# A minibinder against a Brassica strictosidine synthase domain protein

A glutamate stood out at this site, a charged side chain on a target strand among aromatic and aliphatic neighbours. It belongs to our target, a strictosidine synthase conserved region domain-containing protein from Brassica. The structures and outcomes here are computed predictions, plausible but untested by experiment.

Here is the target sequence, possibly a single domain: MFTIGYECSDVLKAVASKDASGKLFKYDPSKRVVTVLLEGLSGSAGCAASSDGSFVLVSQFIKSNIKRYWIKGSKAGTSEDFTNAVSNPDNIKRIGSSGNFWVASVVNTATGPTNPSAVKINSDGRVLQTISVKDKFGDTLVSEVNEFEGRLYVGTLSGPFAGIIDL

And here is the starting 82-residue minibinder: GVLFFGSFSWKFFIKKLPDTKEEKTGNPTRVTPTNIKEFYKKVRDHYKEELKFVKENNIPVSDEFIQSLKDIIKEAEEKIAQ

The two are predicted to dock like this:
């Protein structure tokens, strides 16, 4: 089950597209109001709120970029490039209250995805760790990486299964 | 392709670990649902709820996005019927 708000649930979604028509929405369930926060996103694939709720990250899969949208503080309502260090980023997942995030990553090529990986980044957009899953899943599109109780769960598009990495 | 299927399957496995089987194949290991039809029923129902939510709240998504949700639902229904 998904939660509603700035934590990327079903309602706080980037709409995937071949062009720059992706959007970041906010949904207020108490008022049933949808607000568009960002437009023109290039293959927007995932988003995650920071643990303190001060910002939201949104991936741009096609251009290999993650943007930050500020919720609180002097920059509230503005956005900026957050990092280009993650190739073709898909879903982003917050890691508890650590200030870090897992990002599903591939290298998108003309003949398909390569180098499927789980990439851990900090709140400054710096890569802390890269874990390849190619040896077990081959070159496939990993779409989600989530840490739960000392294990990393990796979602793929190749069938009704997930991968588990013991950390 | 099936853009949302992989992401959805991950969330199901985390929330339904008692309903899954771990295949001990090293690191990473593979986790599969013990009842494949129940897995696809959850996929179908999840995307039906998403489609309903999008329509009820007038979320400004493209017709292509709407069709992608419908395609995922149809694929899940075909797997349930097998």
């Amino acid at each position: 089950m998904f939660t509603i708000g700035y934590e990327c649930s079903d309602v706080l979604k980037a709409v995937a597209s071949k062009d720059a028509s992706g959007k970041l929405f906010k949904y207020d369930p108490s008022k049933r109001v949808v607000t568009v926060l960002l437009e023109g996103l290039s293959g927007s694939a995932g988003c995650a709120a920071s643990s303190d709720g001060s910002f939201v990250l949104v991936s741009q899969f096609i251009k290999s970029n993650i943007k930050r949208y500020w919720i609180k503080g002097s920059k509230a309502g503005t956005s900026e490039d957050f990092t280009n260090a993650v190739s073709n980023p898909d879903n982003i997942k917050r890691i508890g209250s650590s200030g870090n995030f897992w990002v599903a990553s591939v290298v998108n090529t003309a003949t398909g995805p390569t180098n499927p990986s789980a990439v851990k980044i900090n709140s400054d957009g710096r890569v802390l760790q890269t874990i390849s899953v190619k040896d077990k899943f081959g070159d496939t599109l990993v779409s989600e990486v989530n840490e739960f109780e000392g294990r990393l769960y990796v979602g793929t598009l190749s069938g009704p299964f997930a991968g588990i990495i013991d950390l | 392709g099936v853009l949302f299927f992989g992401s959805f399957s991950w969330k199901f496995f985390i929330k339904k670990l008692p309903d899954t089987k771990e295949e001990k194949t090293g690191n990473p290991t593979r986790v599969t649902p013990t009842n494949i039809k129940e897995f696809y029923k959850k996929v179908r129902d999840h995307y039906k709820e998403e489609l309903k939510f999008v329509k009820e709240n007038n979320i400004p998504v493209s017709d292509e996005f709407i069709q992608s949700l419908k395609d995922i639902i149809k694929e899940a229904e075909e797997k349930i019927a097998q």

We will compare each step with the parent sequence, meaning the best design up to that point.

## The aromatic patch and nearby loops

We begin with I59→F, which was favored by the calculation. In this binder loop, isoleucine had rested against target F25 and V34. Phenylalanine kept both and reached target Y27 as the binder shifted, suggesting that a ring covered this aromatic patch more fully. The substitution was carried forward.

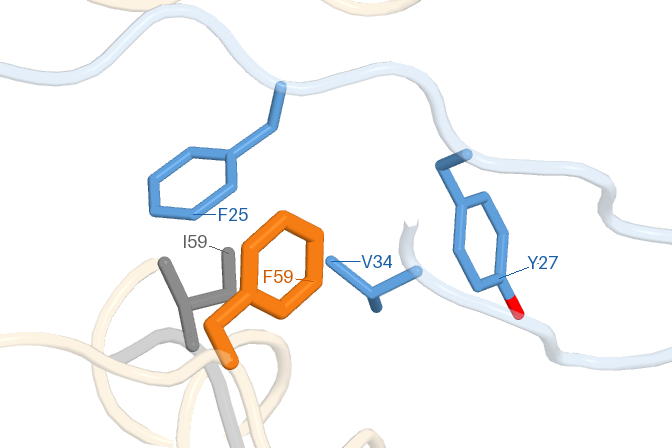
Binder I59→F is shown with the old side chain in gray, the new one in orange, and target F25, Y27 and V34 in blue. Throughout, dashed lines are the polar contacts of just the one model drawn; the description keeps to bonds found in a majority of the models.

Next door, P60→W was predicted to bind far worse and was dropped. The proline had lain against target F25, its backbone hydrogen-bonded to target K23. With tryptophan, the binder could not be placed reliably, so excess bulk is only a possible explanation.

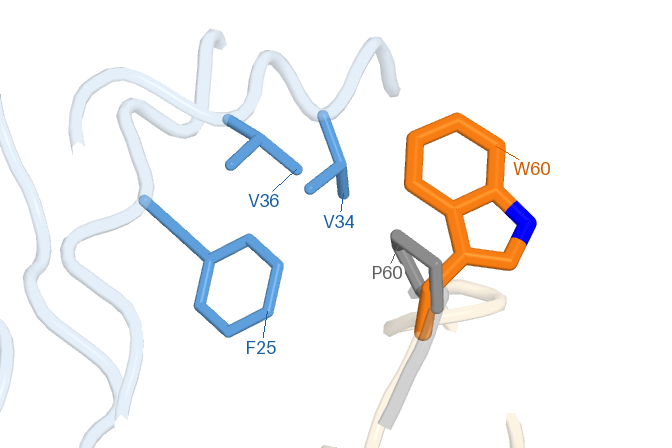
Binder P60→W is shown with target F25, V34 and V36.

F4→I + V61→L made no appreciable difference, and the parent sequence stayed. Binder position 4, previously without a stable partner, met target L157, while position 61 touched target F25 with either side chain.

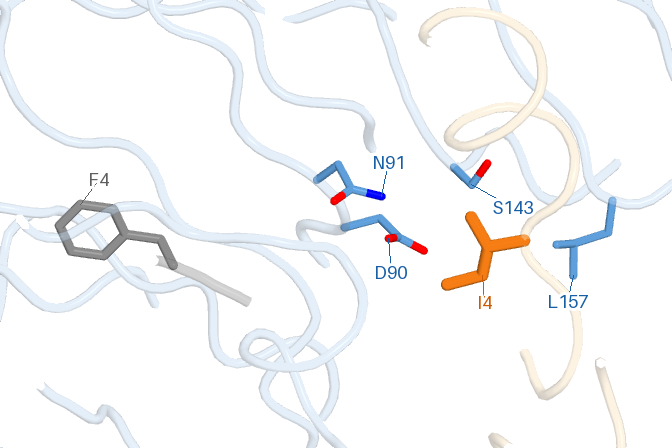
Binder F4→I is overlaid on the new pose near target D90, N91, S143 and L157.

For G6→Q + F53→Y, the predicted effect was negative. Binder position 6 traded a glancing contact with target N91 for one with L157, and the tyrosine added target K13 to its contact with Y27. Elsewhere, the repositioned binder gained contacts with target I165 and D166 but lost packing against F137 and I164. Neither substitution could be blamed alone, and neither was kept.

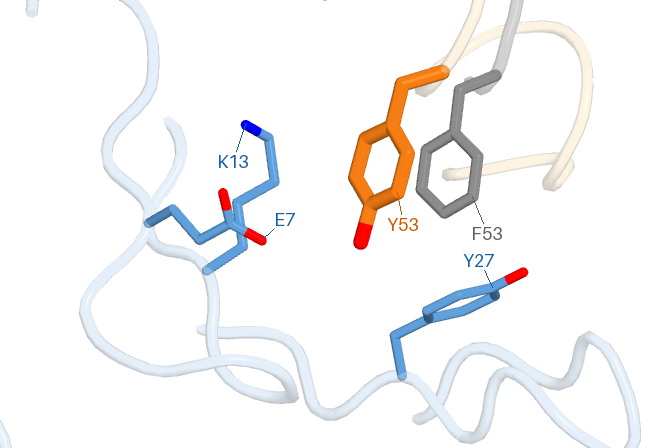
Binder F53→Y appears beside target E7, K13 and Y27.

## The strand pairing and the first helix

P28→F + F65→Y was predicted to bind better and became the parent sequence. On the binder's second strand, F28 retained proline's contacts with target K136 and F137 and extended to G163 and I165. In the third helix, binder Y65 settled against target I4 and V15, where phenylalanine had lacked a lasting contact.

Target D166 also gained a salt bridge to binder K24 and a backbone hydrogen bond to binder N27, while binder E22 lost its salt bridge to target R151. Broader nonpolar coverage may explain the pair's advantage.

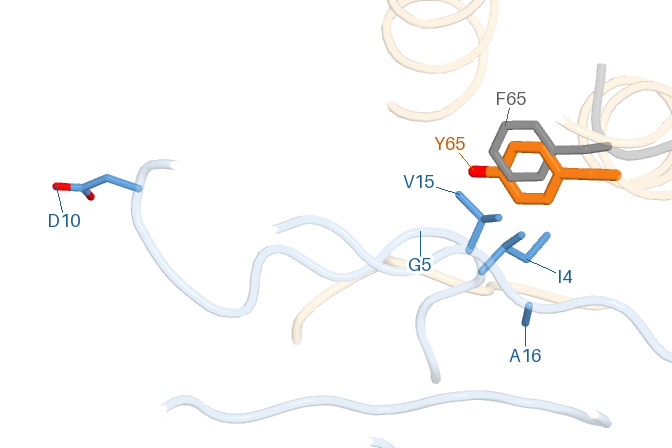
Binder F65→Y is shown with target I4, D10, V15 and A16.

The calculation was indifferent to F8→L + I14→L, which was not retained. Binder F8 had only grazed target E144, and binder I14, in the first helix, had touched target Y153. Neither leucine held a contact, so those interactions apparently mattered little in this arrangement.

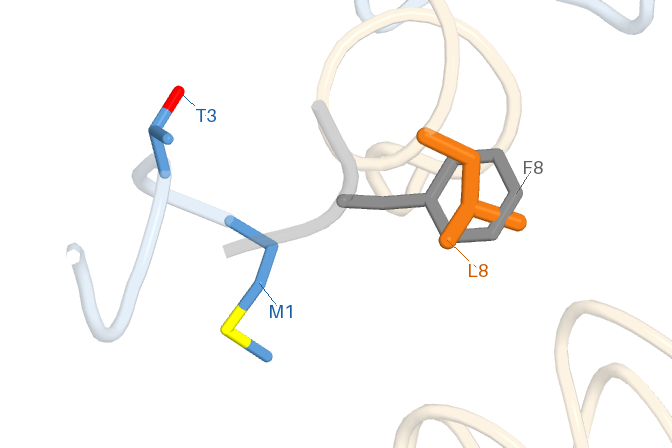
Binder F8→L appears near target M1 and T3.

F28→P + V31→I was disfavored, leaving the parent sequence in place. Restoring proline gave up target G163 and I165, and the bonds to target D166 disappeared, although the salt bridge to target R151 returned. Binder I31 kept its backbone bond to target A162 and added target Y153. Losing the ring seemed the likelier cause, though this step did not isolate it.

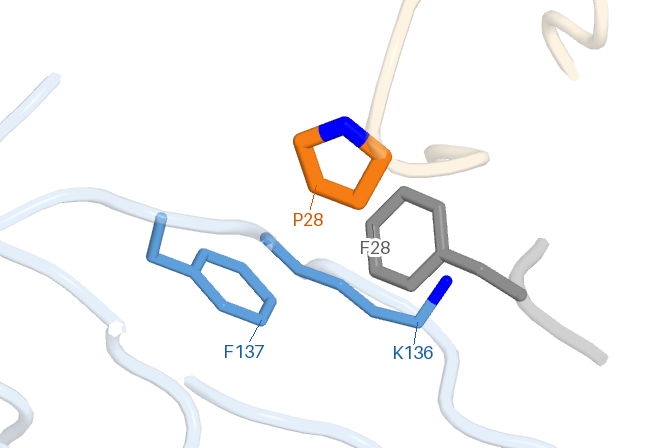
Binder F28→P is overlaid on the new pose beside target K136 and F137.

F12→Y left the prediction essentially unchanged and was set aside. Neither ring at this first-helix position engaged the target consistently, so the hydroxyl presumably had little to offer.

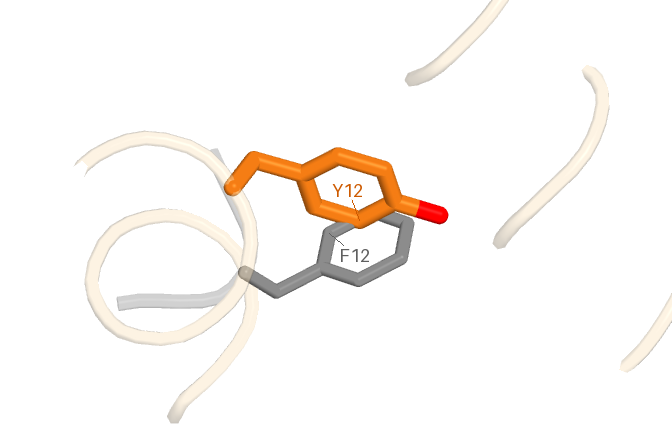
Binder F12→Y is shown with no target residue near enough to draw.

W10→I + E64→L also came out level and was not adopted. Binder W10 had lain against target E144, G155, F161 and A162, whereas isoleucine merely brushed the surface. In the third helix, leucine gave up hydrogen bonds to target S17, K18 and D19 but removed a negative charge near D19. Losses and gains may have cancelled.

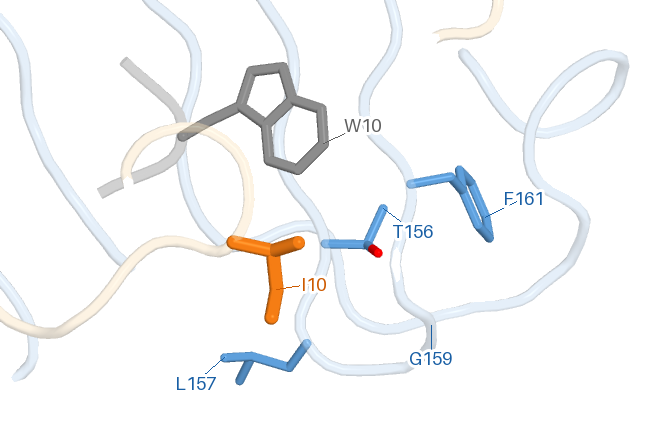
Binder W10→I is overlaid on the new pose with target T156, L157, G159 and F161.

With V31→I + T32→D, the predicted effect was neutral, and the parent sequence stood. Binder position 31 preserved its backbone bond to target A162 and its packing against I164, while binder position 32 stayed marginal. This tolerance of isoleucine strengthened the inference that losing binder F28 had caused the earlier setback.

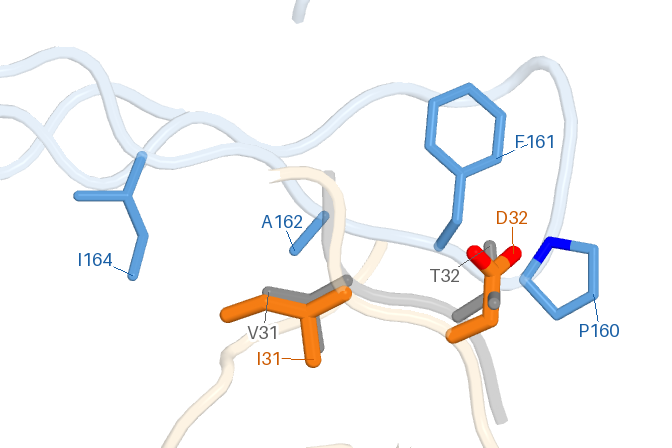
Binder V31→I + T32→D is shown with target P160, F161, A162 and I164.

W10→Y + P60→I was neither favored nor disfavored, and was left behind. Tyrosine lay against target Y153 and A162, and binder S7 picked up a hydrogen bond to target E144. Isoleucine lost target F25 but kept the backbone bond to K23. Proline therefore seemed dispensable at binder position 60, even though tryptophan had fared badly.

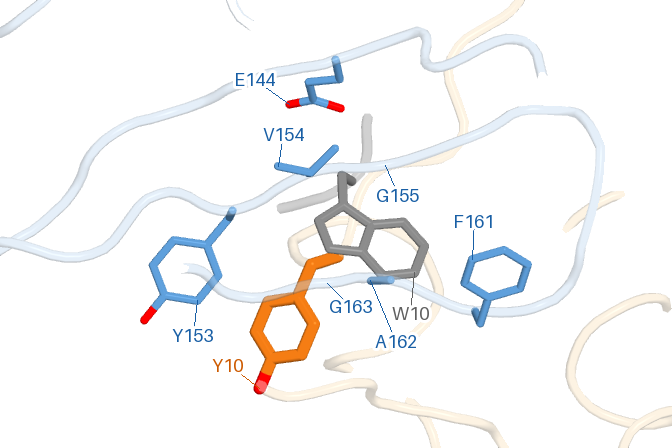
Binder W10→Y appears among target E144, Y153, F161 and A162.

## The N-terminal loop and the surrounding surface

G6→N + K11→L was predicted to bind far better, and both substitutions were carried forward. Binder G6 had skimmed target I4 and Y6, whereas asparagine rested on target N91. In the first helix, binder K11 had hardly reached target N146, whereas leucine nestled against target E144, Y153, V154 and A162.

The binder also moved. Its F5 met target K13 and V15, and its S7 formed a backbone bond with target A45, while its P33 and F39 left target P160. Leucine plausibly suited its largely nonpolar surroundings better than lysine would, but the credit belongs to the pair.

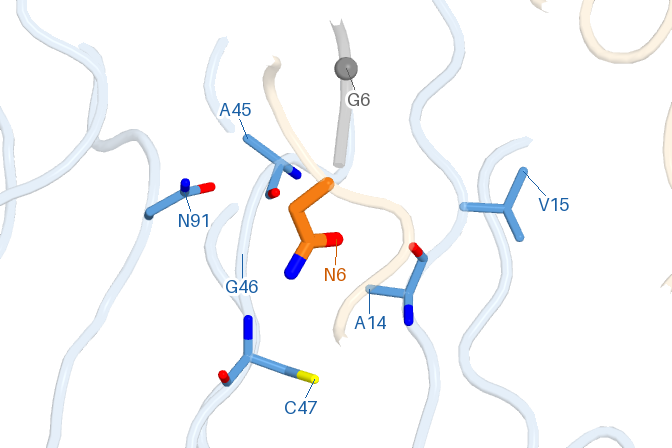
Binder G6→N is overlaid on the new pose near target V15, A45, C47 and N91.

The predicted effect of F8→V was strongly negative, so phenylalanine stayed. In this parent sequence, binder F8 leaned on target L157 and bonded through its backbone to target S143. Valine made only fleeting contacts, and binder F5 lost target K13 and V15. Leucine had been tolerated earlier, so either the ring mattered only in the new arrangement or the shorter, beta-branched valine suited the loop poorly.

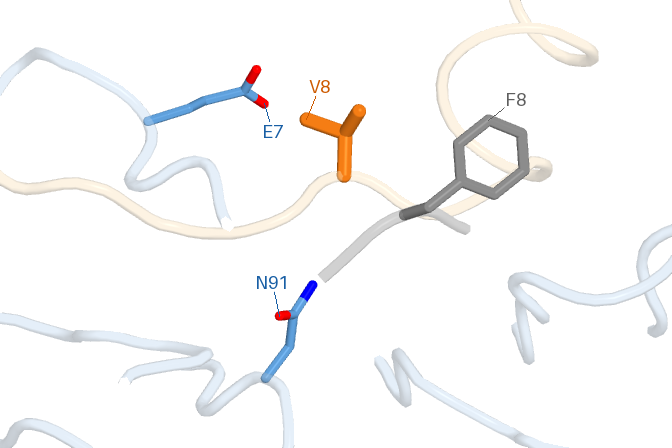
Binder F8→V is overlaid on the new pose with target E7 and N91.

K16→I + F59→Y was strongly disfavored by the calculation and discarded. The local contacts did not explain this: binder position 16 had no regular partner either way, and tyrosine kept phenylalanine's contacts with target K13, F25, Y27 and V34. The binder shifted and its F5 again lost target K13 and V15, but either substitution could have been responsible.

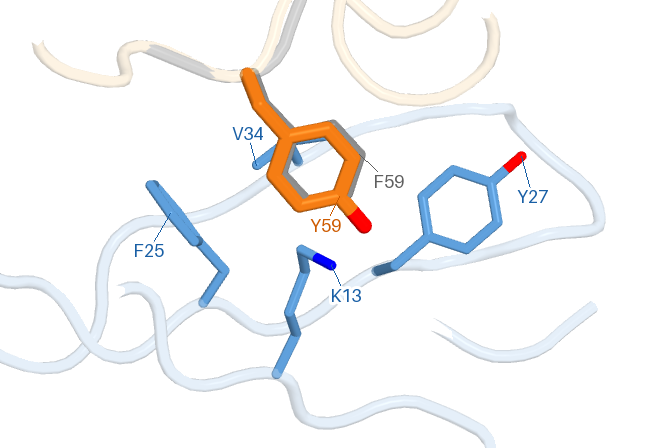
Binder F59→Y is shown against target K13, F25, Y27 and V34.

L3→V + F12→Y was predicted to bind about as well as the parent sequence and was not kept. Binder position 3 lost faint contacts with target L12 and K13, and position 12 remained peripheral. Binder F5, V61 and Y65 all slipped off target V15 without an evident net cost.

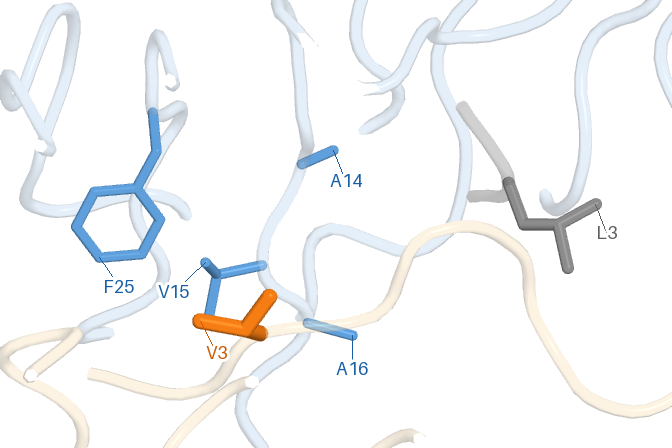
Binder L3→V is overlaid on the new pose beside target A14, V15, A16 and F25.

## The whole interface

The best design overall carried G6→N + K11→L + P28→F + I59→F + F65→Y. It was predicted to bind far better than the start, with a confidently modelled interface.

Here is its sequence: GVLFFNSFSWLFFIKKLPDTKEEKTGNFTRVTPTNIKEFYKKVRDHYKEELKFVKENNFPVSDEYIQSLKDIIKEAEEKIAQ

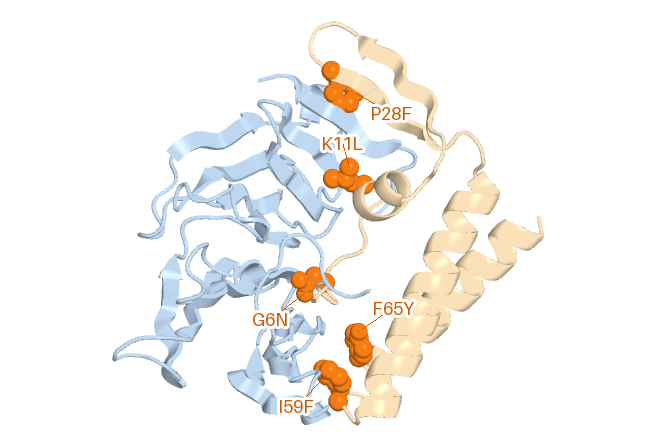
The final complex is shown with the target in pale blue, the binder in pale orange, and side chains that differ from the start as orange spheres.

So what did this target want? The predictions favored a binder strand paired through its backbone with target A162 and I164, and phenylalanine at binder position 59 against target F25, Y27 and V34. They favored aromatic F28 and Y65 together in the binder, with better evidence for F28, beside target F137 and I165. They strongly favored the pair of a polar binder N6 against target N91 and a nonpolar binder L11 beside target E144 and Y153, with binder F8 retained against target L157.

The predictions argued against tryptophan at binder position 60, valine at 8 and probably proline at 28, as well as the combinations G6→Q + F53→Y and K16→I + F59→Y.